# Substitutions in a minibinder against a phage head-tail adapter protein

The binder covers a mixed surface on the phage head-tail adapter protein from Cupriavidus. A helix near the target's N-terminus presents aromatic and other nonpolar side chains, while the neighboring strands and loops add exposed backbone and several acidic residues.

Target sequence: MGFDPAVFWSAFRSAGMLTTASWSGGPDFDVGFEEPETLMVEGALHVAERTIEYQTQDAPTLRRDDVVTIDGKRYRLSQTPQKQGDGFFSRAVLETAP

Starting design, a two-helix minibinder of 68 residues: MKLTEEEKEEQRRYGLRIMDHMLEMADRVLRYLLRDMSPEEREKEMKERRRSMRKFRLELLMEFLERN

Predicted starting complex, target first:
Amino acid sequence: MGFDPAVFWSAFRSAGMLTTASWSGGPDFDVGFEEPETLMVEGALHVAERTIEYQTQDAPTLRRDDVVTIDGKRYRLSQTPQKQGDGFFSRAVLETAP
Amino acid sequence: MKLTEEEKEEQRRYGLRIMDHMLEMADRVLRYLLRDMSPEEREKEMKERRRSMRKFRLELLMEFLERN
Repeated sequence: MGFDPAVFWSAFRSAGMLTTASWSGGPDFDVGFEEPETLMVEGALHVAERTIEYQTQDAPTLRRDDVVTIDGKRYRLSQTPQKQGDGFFSRAVLETAP
Repeated sequence: MKLTEEEKEEQRRYGLRIMDHMLEMADRVLRYLLRDMSPEEREKEMKERRRSMRKFRLELLMEFLERN
């Protein structure tokens, strides 16, 4: 067994950088949660996407159209989660859900 | 099991890539986590966190370069 990057993720959790997501497909899991914000780029407004980023192993079956609850609000995955780099992290784009 | 020197070097590079990814993510998630702070407190907190993370990242990078 070699290096385990989950140690860095644990440090993020301990520092309060992660938020809990819950869903019907398994246990609650920690996410890095980004809300949309308006950015000025070359005089035009752009809106960043709402995303979660998480350890793939924490929710390996999370998929498009699944609903997650974060801070009491429901969100639907609008796209299939995308593995980042070697797949240790996954990122998903969210939209508000009814 | 004992790792070869090449395997140890790969793990160090991998660890640095993971750290960089998480530091980039940290900036994005802080905007949400600090959403209830006043703008002045939030700006100060984000500046301090960026400075600390940049310093930590530089220290790790220098250790990696010294081994090569």

All structures and effects on binding described here come from computation, not experiment. Each trial modifies the reference, meaning the best design so far, and is compared with it. Substitutions always refer to the binder.

## Trial 1: Q11L/A26R

Q11L/A26R is predicted to bind far more loosely than the starting design, which remains the reference. In helix 1, binder Q11 hydrogen-bonds to the backbone of target F3, and binder A26 rests against target F12. Leucine cannot make that side-chain bond, and arginine may crowd the aromatic ring. The variant cannot be placed reliably on the target, so both explanations are conjecture.

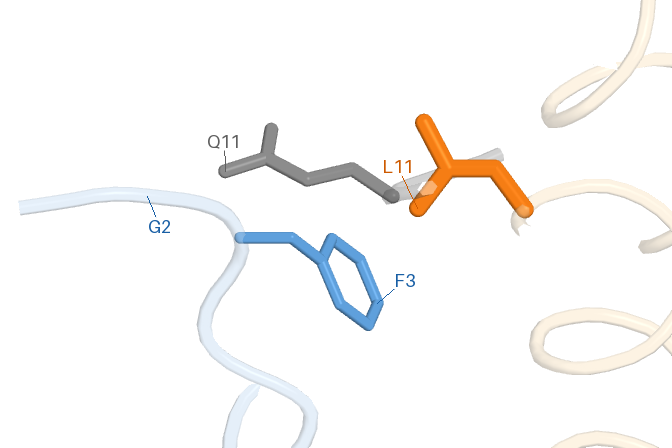
Q11L laid onto the earlier pose, with the old side chain gray, the new one orange, and target G2 and F3 blue. In every panel, a dashed line is a polar contact in that particular model; the text follows the consensus of the predictions, so the two can differ.

## Trial 2: V29N/F64W

Relative to the reference, V29N/F64W is predicted to favor complex formation, and both substitutions are kept. Binder V29 in helix 1 merely touches target G32 and F33, whereas asparagine hydrogen-bonds to target T19 and the backbone of M17 and F33. Its amide, both donor and acceptor, seems well suited to exposed backbone. In helix 2, binder W64 reaches target G2 and F3, where phenylalanine has no lasting contact. Either change could account for the gain.

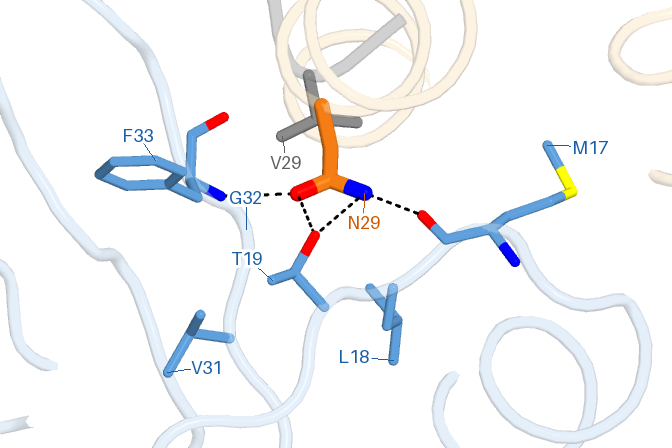
V29N among target M17, L18, T19, G32 and F33.

## Trial 3: R35Y/R49S/M53F

R35Y/R49S/M53F is computed to be affinity-reducing and is dropped. Binder M53 in helix 2 nestles among target F8, A11, F12 and M17. Phenylalanine retains only target M17, perhaps because a rigid ring fits less readily than a flexible chain. R49S removes a hydrogen bond to the backbone of target G16, and R35Y, in the loop, gives up a marginal contact with target D71.

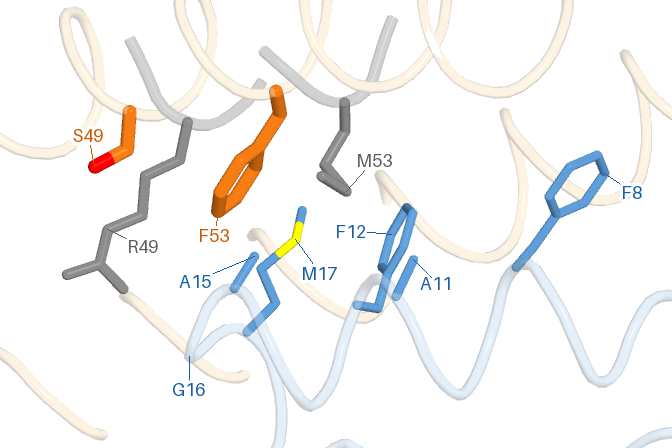
M53F and R49S beside target F8, A11, F12, G16 and M17.

## Trial 4: N29M/R49M

For N29M/R49M, the predicted strength of binding shrinks, and the reference stands. Binder M29 lies against target F12, M17, L18 and G32 but forfeits the asparagine's hydrogen bonds, while binder M49 loses the arginine's hold on target G16 and M17. The added nonpolar contact apparently fails to repay the lost polar bonds.

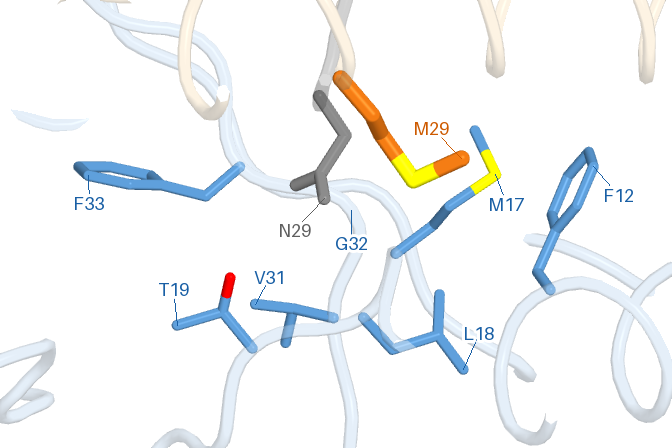
N29M with target F12, M17, L18, T19, G32 and F33.

## Trial 5: R49N/L60A

R49N/L60A is expected to bind on par with the reference and is not adopted. Binder N49 only grazes target M17, and in helix 2, binder A60 meets target F8 where leucine meets target V7. Unless the two effects cancel, the arginine's backbone bond is dispensable, which points toward the accompanying substitutions in trials 3 and 4.

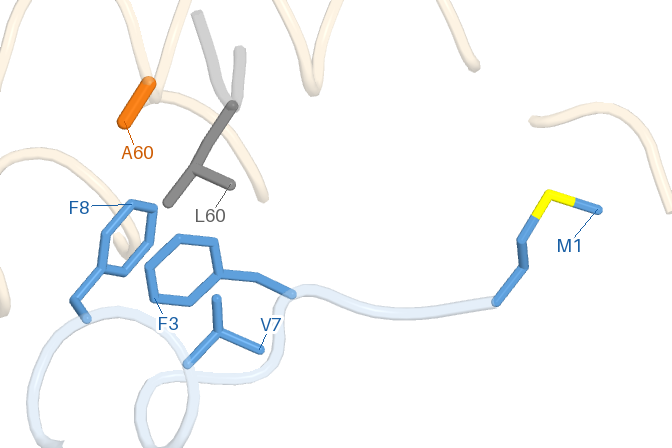
L60A near target M1, F3, V7 and F8.

## Trial 6: R28N/W64L

In the model, R28N/W64L seems to leave complex formation about the same, so the reference is unchanged. Binder N28 in helix 1 still touches target E34 but lacks the arginine's salt bridges to target E34 and E53. Binder L64 keeps target F3 and lets go of G2. Neither the charge nor the large ring appears essential in this setting.

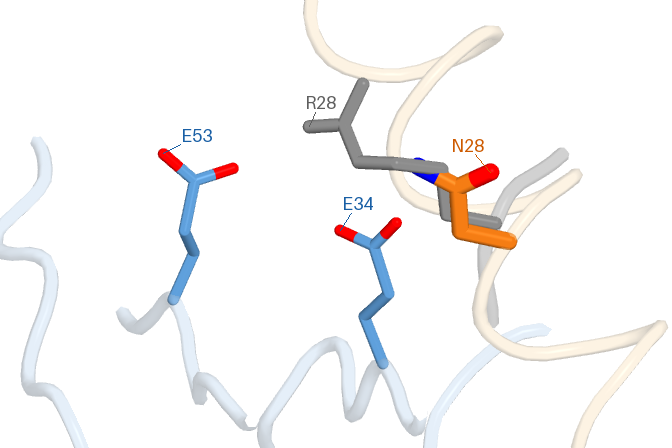
R28N with target E34 and E53.

## Trial 7: M25K

M25K is predicted to be strongly affinity-reducing and is rejected. Binder M25 in helix 1 sits against target W9, G32, E53 and F89, and with lysine no dependable complex emerges. Although a glutamate is close by, the cost of burying a charge beside aromatic rings probably outweighs any attraction.

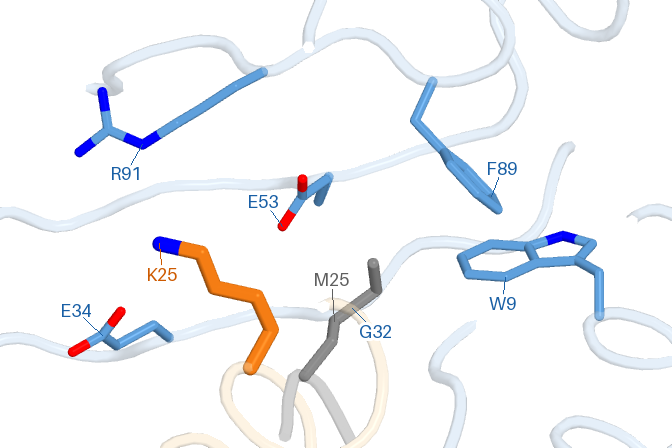
M25K among target W9, G32, E53 and F89.

## Trial 8: Y14N/G15A

With Y14N/G15A, the computed strength of binding grows, and this variant becomes the reference. In helix 1, binder N14 gives up the tyrosine's hydrogen bond to target D86, while binder A15 settles against target F3, which glycine hardly reaches. Alanine adds a methyl group and generally stabilizes helices, making it a plausible source of the gain, though it is not tested alone.

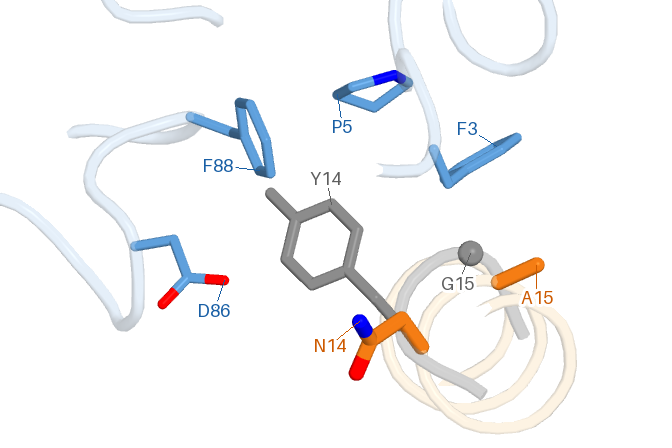
Y14N and G15A with target F3, P5, D86 and F88.

## Trial 9: Q11S/H21V/R42Y

Q11S/H21V/R42Y is modelled as a looser binder than the reference and is set aside. In helix 1, binder V21 keeps the contact with target F89 but cannot reproduce the histidine's hydrogen bond to target E53. In helix 2, R42Y removes a salt bridge to target E37. Binder position 11 makes only faint contact either way, so lost pairing with the target's acids is the likelier cause.

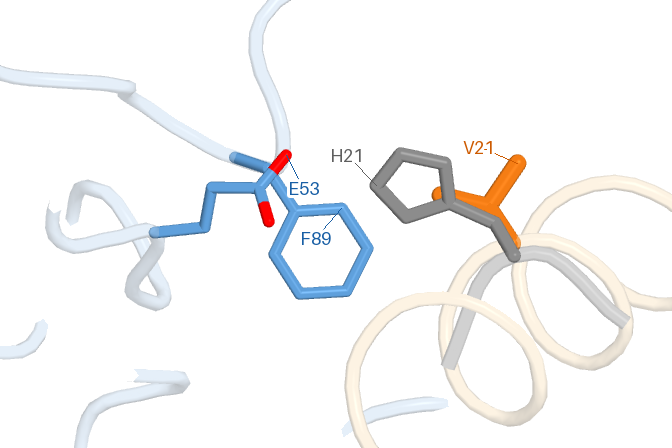
H21V beside target E53 and F89.

## Trial 10: L33Q

Compared with the reference, L33Q is predicted to promote complex formation, and it is carried forward. At the end of helix 1, binder L33 only brushes target G16 and T19, whereas glutamine hydrogen-bonds to the backbone of target L18. The gain belongs to this substitution alone and suggests that an amide suits this stretch of backbone better than a hydrocarbon.

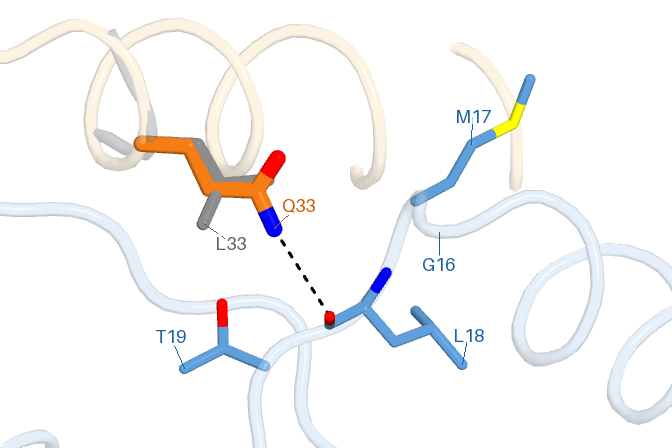
L33Q with target G16, M17, L18 and T19.

## Trial 11: L60Y/L61M

The prediction classes L60Y/L61M as sharply affinity-reducing, and neither substitution is kept. In helix 2, binder L60 covers target F8, A11 and F12, and binder L61 also touches target F8. The tyrosine instead meets target F3 and V7, and the methionine finds no stable partner. The bulky ring may unseat this helix from the aromatic patch.

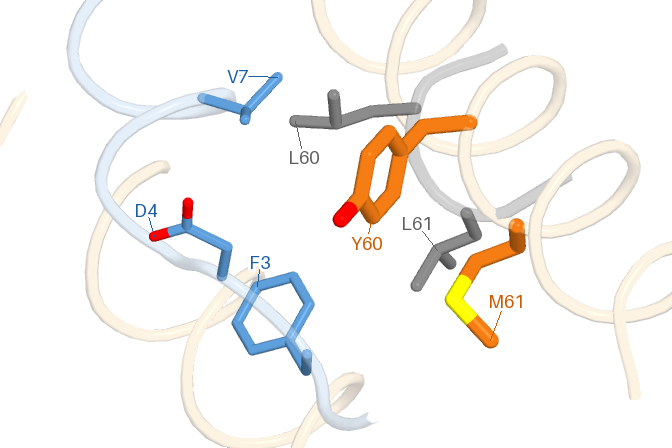
L60Y and L61M near target F3, D4 and V7, with the old binder laid onto the new pose.

## Trial 12: R28N/Y32N

For R28N/Y32N, the expected strength of binding falls steeply, and the reference holds. Binder Y32 in helix 1 lies on target F33 and E35 and hydrogen-bonds to target D71, but the shorter asparagine keeps only E35. R28N again removes a salt bridge to target E34. Because R28N is tolerated in trial 6, albeit in a different background, suspicion falls mainly on losing the tyrosine.

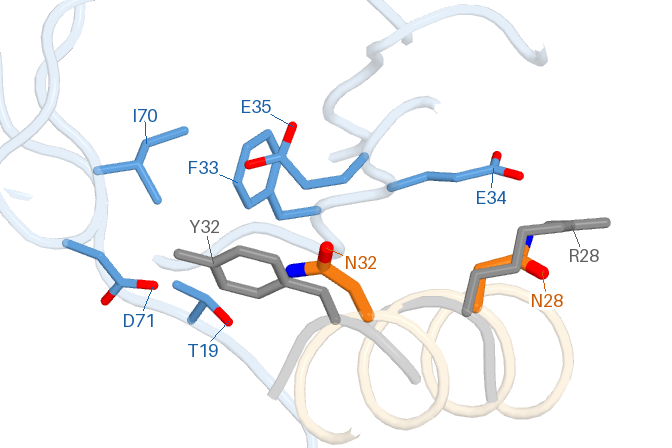
Y32N and R28N with target F33, E34, E35 and D71.

## Trial 13: Q11K/H21M/N29A

Q11K/H21M/N29A is predicted to bind much more loosely than the reference and is discarded. Binder A29 touches only target G32, without any of the asparagine's hydrogen bonds. Binder M21 leaves target E53 and F89 for Q84 and G85, and binder K11 has no persistent contact. The polar losses echo trials 4 and 9, although their shares cannot be separated.

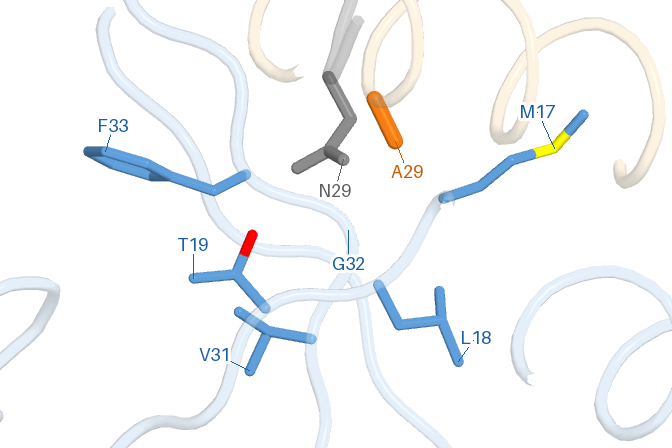
N29A among target M17, L18, T19, G32 and F33.

## Trial 14: A15I/H21D/A26P

Relative to the reference, A15I/H21D/A26P is computed to disfavor complex formation heavily, and it is dropped. No trustworthy arrangement is found, so the causes can only be inferred. Isoleucine may be too large beside target F3 and F8, and aspartate would face the like charge of target E53. Proline probably distorts binder helix 1 where it crosses target F12 and M17.

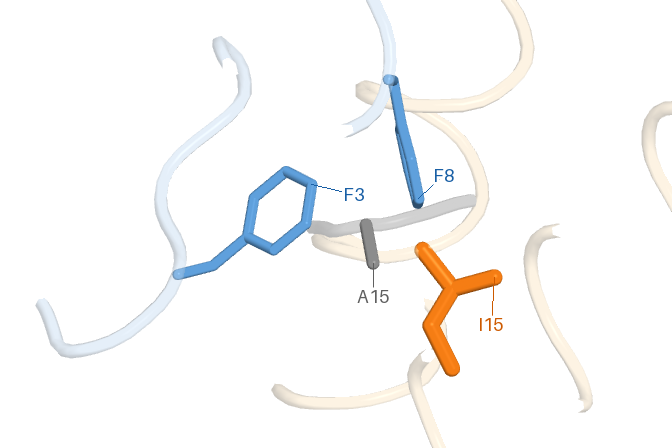
A15I laid onto the earlier pose beside target F3 and F8.

## Trial 15: N29E/R42I

N29E/R42I is modelled as severely affinity-reducing and is not retained. This variant also lacks a reliable placement. Unlike binder N29, glutamate has no side-chain donor for the target backbone, and it brings negative charge toward an acidic region. R42I also rules out the salt bridge to target E37, so both substitutions may contribute.

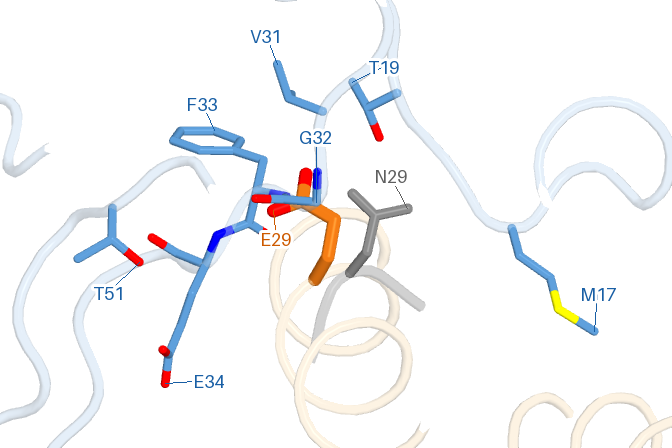
N29E laid onto the earlier pose near target M17, T19, F33 and E34.

## Trial 16: N14Y/M19G/L60I

For N14Y/M19G/L60I, the predicted strength of binding rises, and all three enter the reference. The restored binder Y14 leans on target P5 and hydrogen-bonds to target D86. Binder G19 in helix 1 largely surrenders the methionine's contact with target F8 and F12, while binder I60 keeps target F8 and trades A11 and F12 for V7. Binder Q11 also regains its bond to the backbone of target F3. Less bulk may let the helices settle differently, but no substitution is isolated.

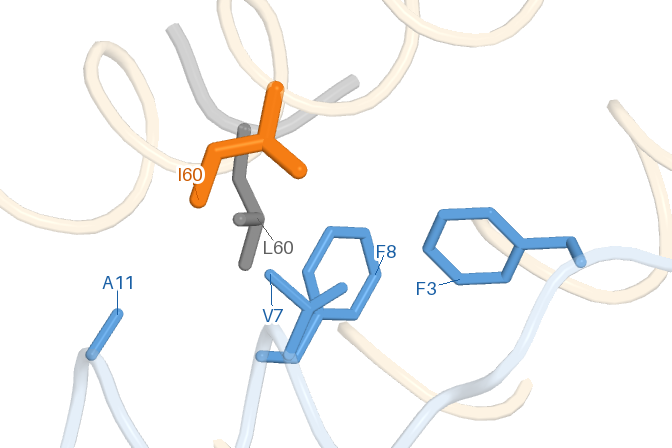
L60I with target F3, V7, F8 and A11, the old binder laid onto the new pose.

## Trial 17: M25A/M62E

M25A/M62E is expected to bind less tightly than the reference and is left behind. Binder A25 still reaches target W9 and E53 but loses G32 and F89. Binder position 62 in helix 2 has no regular target contact before or after. An underfilled site at binder position 25 is therefore the simplest reading.

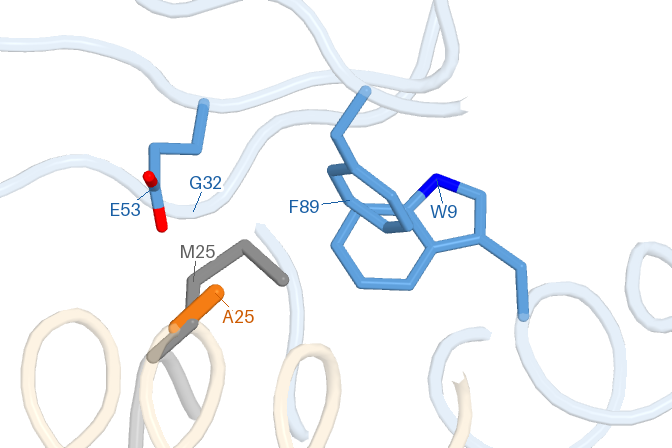
M25A among target W9, G32, E53 and F89.

## Trial 18: E24D/M46I

Against the reference, E24D/M46I is predicted to favor complex formation, and both substitutions are kept. Neither binder position 24 in helix 1 nor 46 in helix 2 consistently touches the target, before or after. The contacts do not explain this gain.

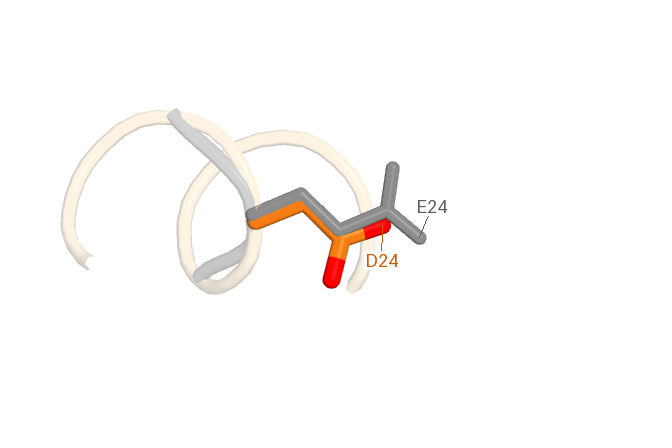
E24D, with no target residue close enough to be drawn.

## The final design

The overall best design is the trial 18 variant: MKLTEEEKEEQRRYALRIGDHMLDMADRNLRYQLRDMSPEEREKEIKERRRSMRKFRLEILMEWLERN

It carries G15A/M19G/E24D/V29N/L33Q/M46I/L60I/F64W. Its interface is modelled with confidence, and it is predicted to bind far better than the starting design.

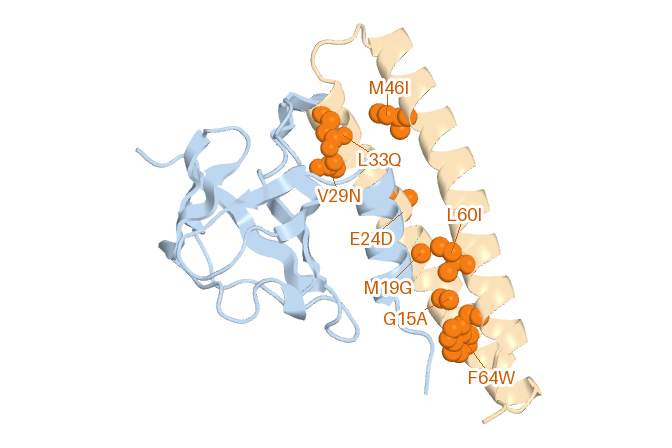
The final complex, with the target pale blue, the binder pale orange, and side chains that differ from the start as orange spheres.

## What this target wants from a binder

The predictions favor a nonpolar core over target F3, F8, W9, F12 and F89. Binder I18, M22 and M25 supply it, with small alanines at 15 and 26. From helix 2, binder M53, an aliphatic residue at 60, L61 and a hydrophobic residue at 64 extend the cover.

Beside that core, they favor amides at binder positions 29 and 33, which pair with target T19 and the backbone of target M17, L18 and F33. Binder H21 and Y32 combine ring packing with hydrogen bonds to target E53 and D71, respectively. Binder positions 14, 28 and 49 appear more forgiving.

The predictions argue against lysine or alanine at binder position 25, nonpolar or acidic residues at 21 and 29, arginine or proline at 26, a short side chain at 32, and aromatic rings at 53 or 60. Only M25K and L33Q are tested alone, so the other preferences rest on combined substitutions and modelled contacts.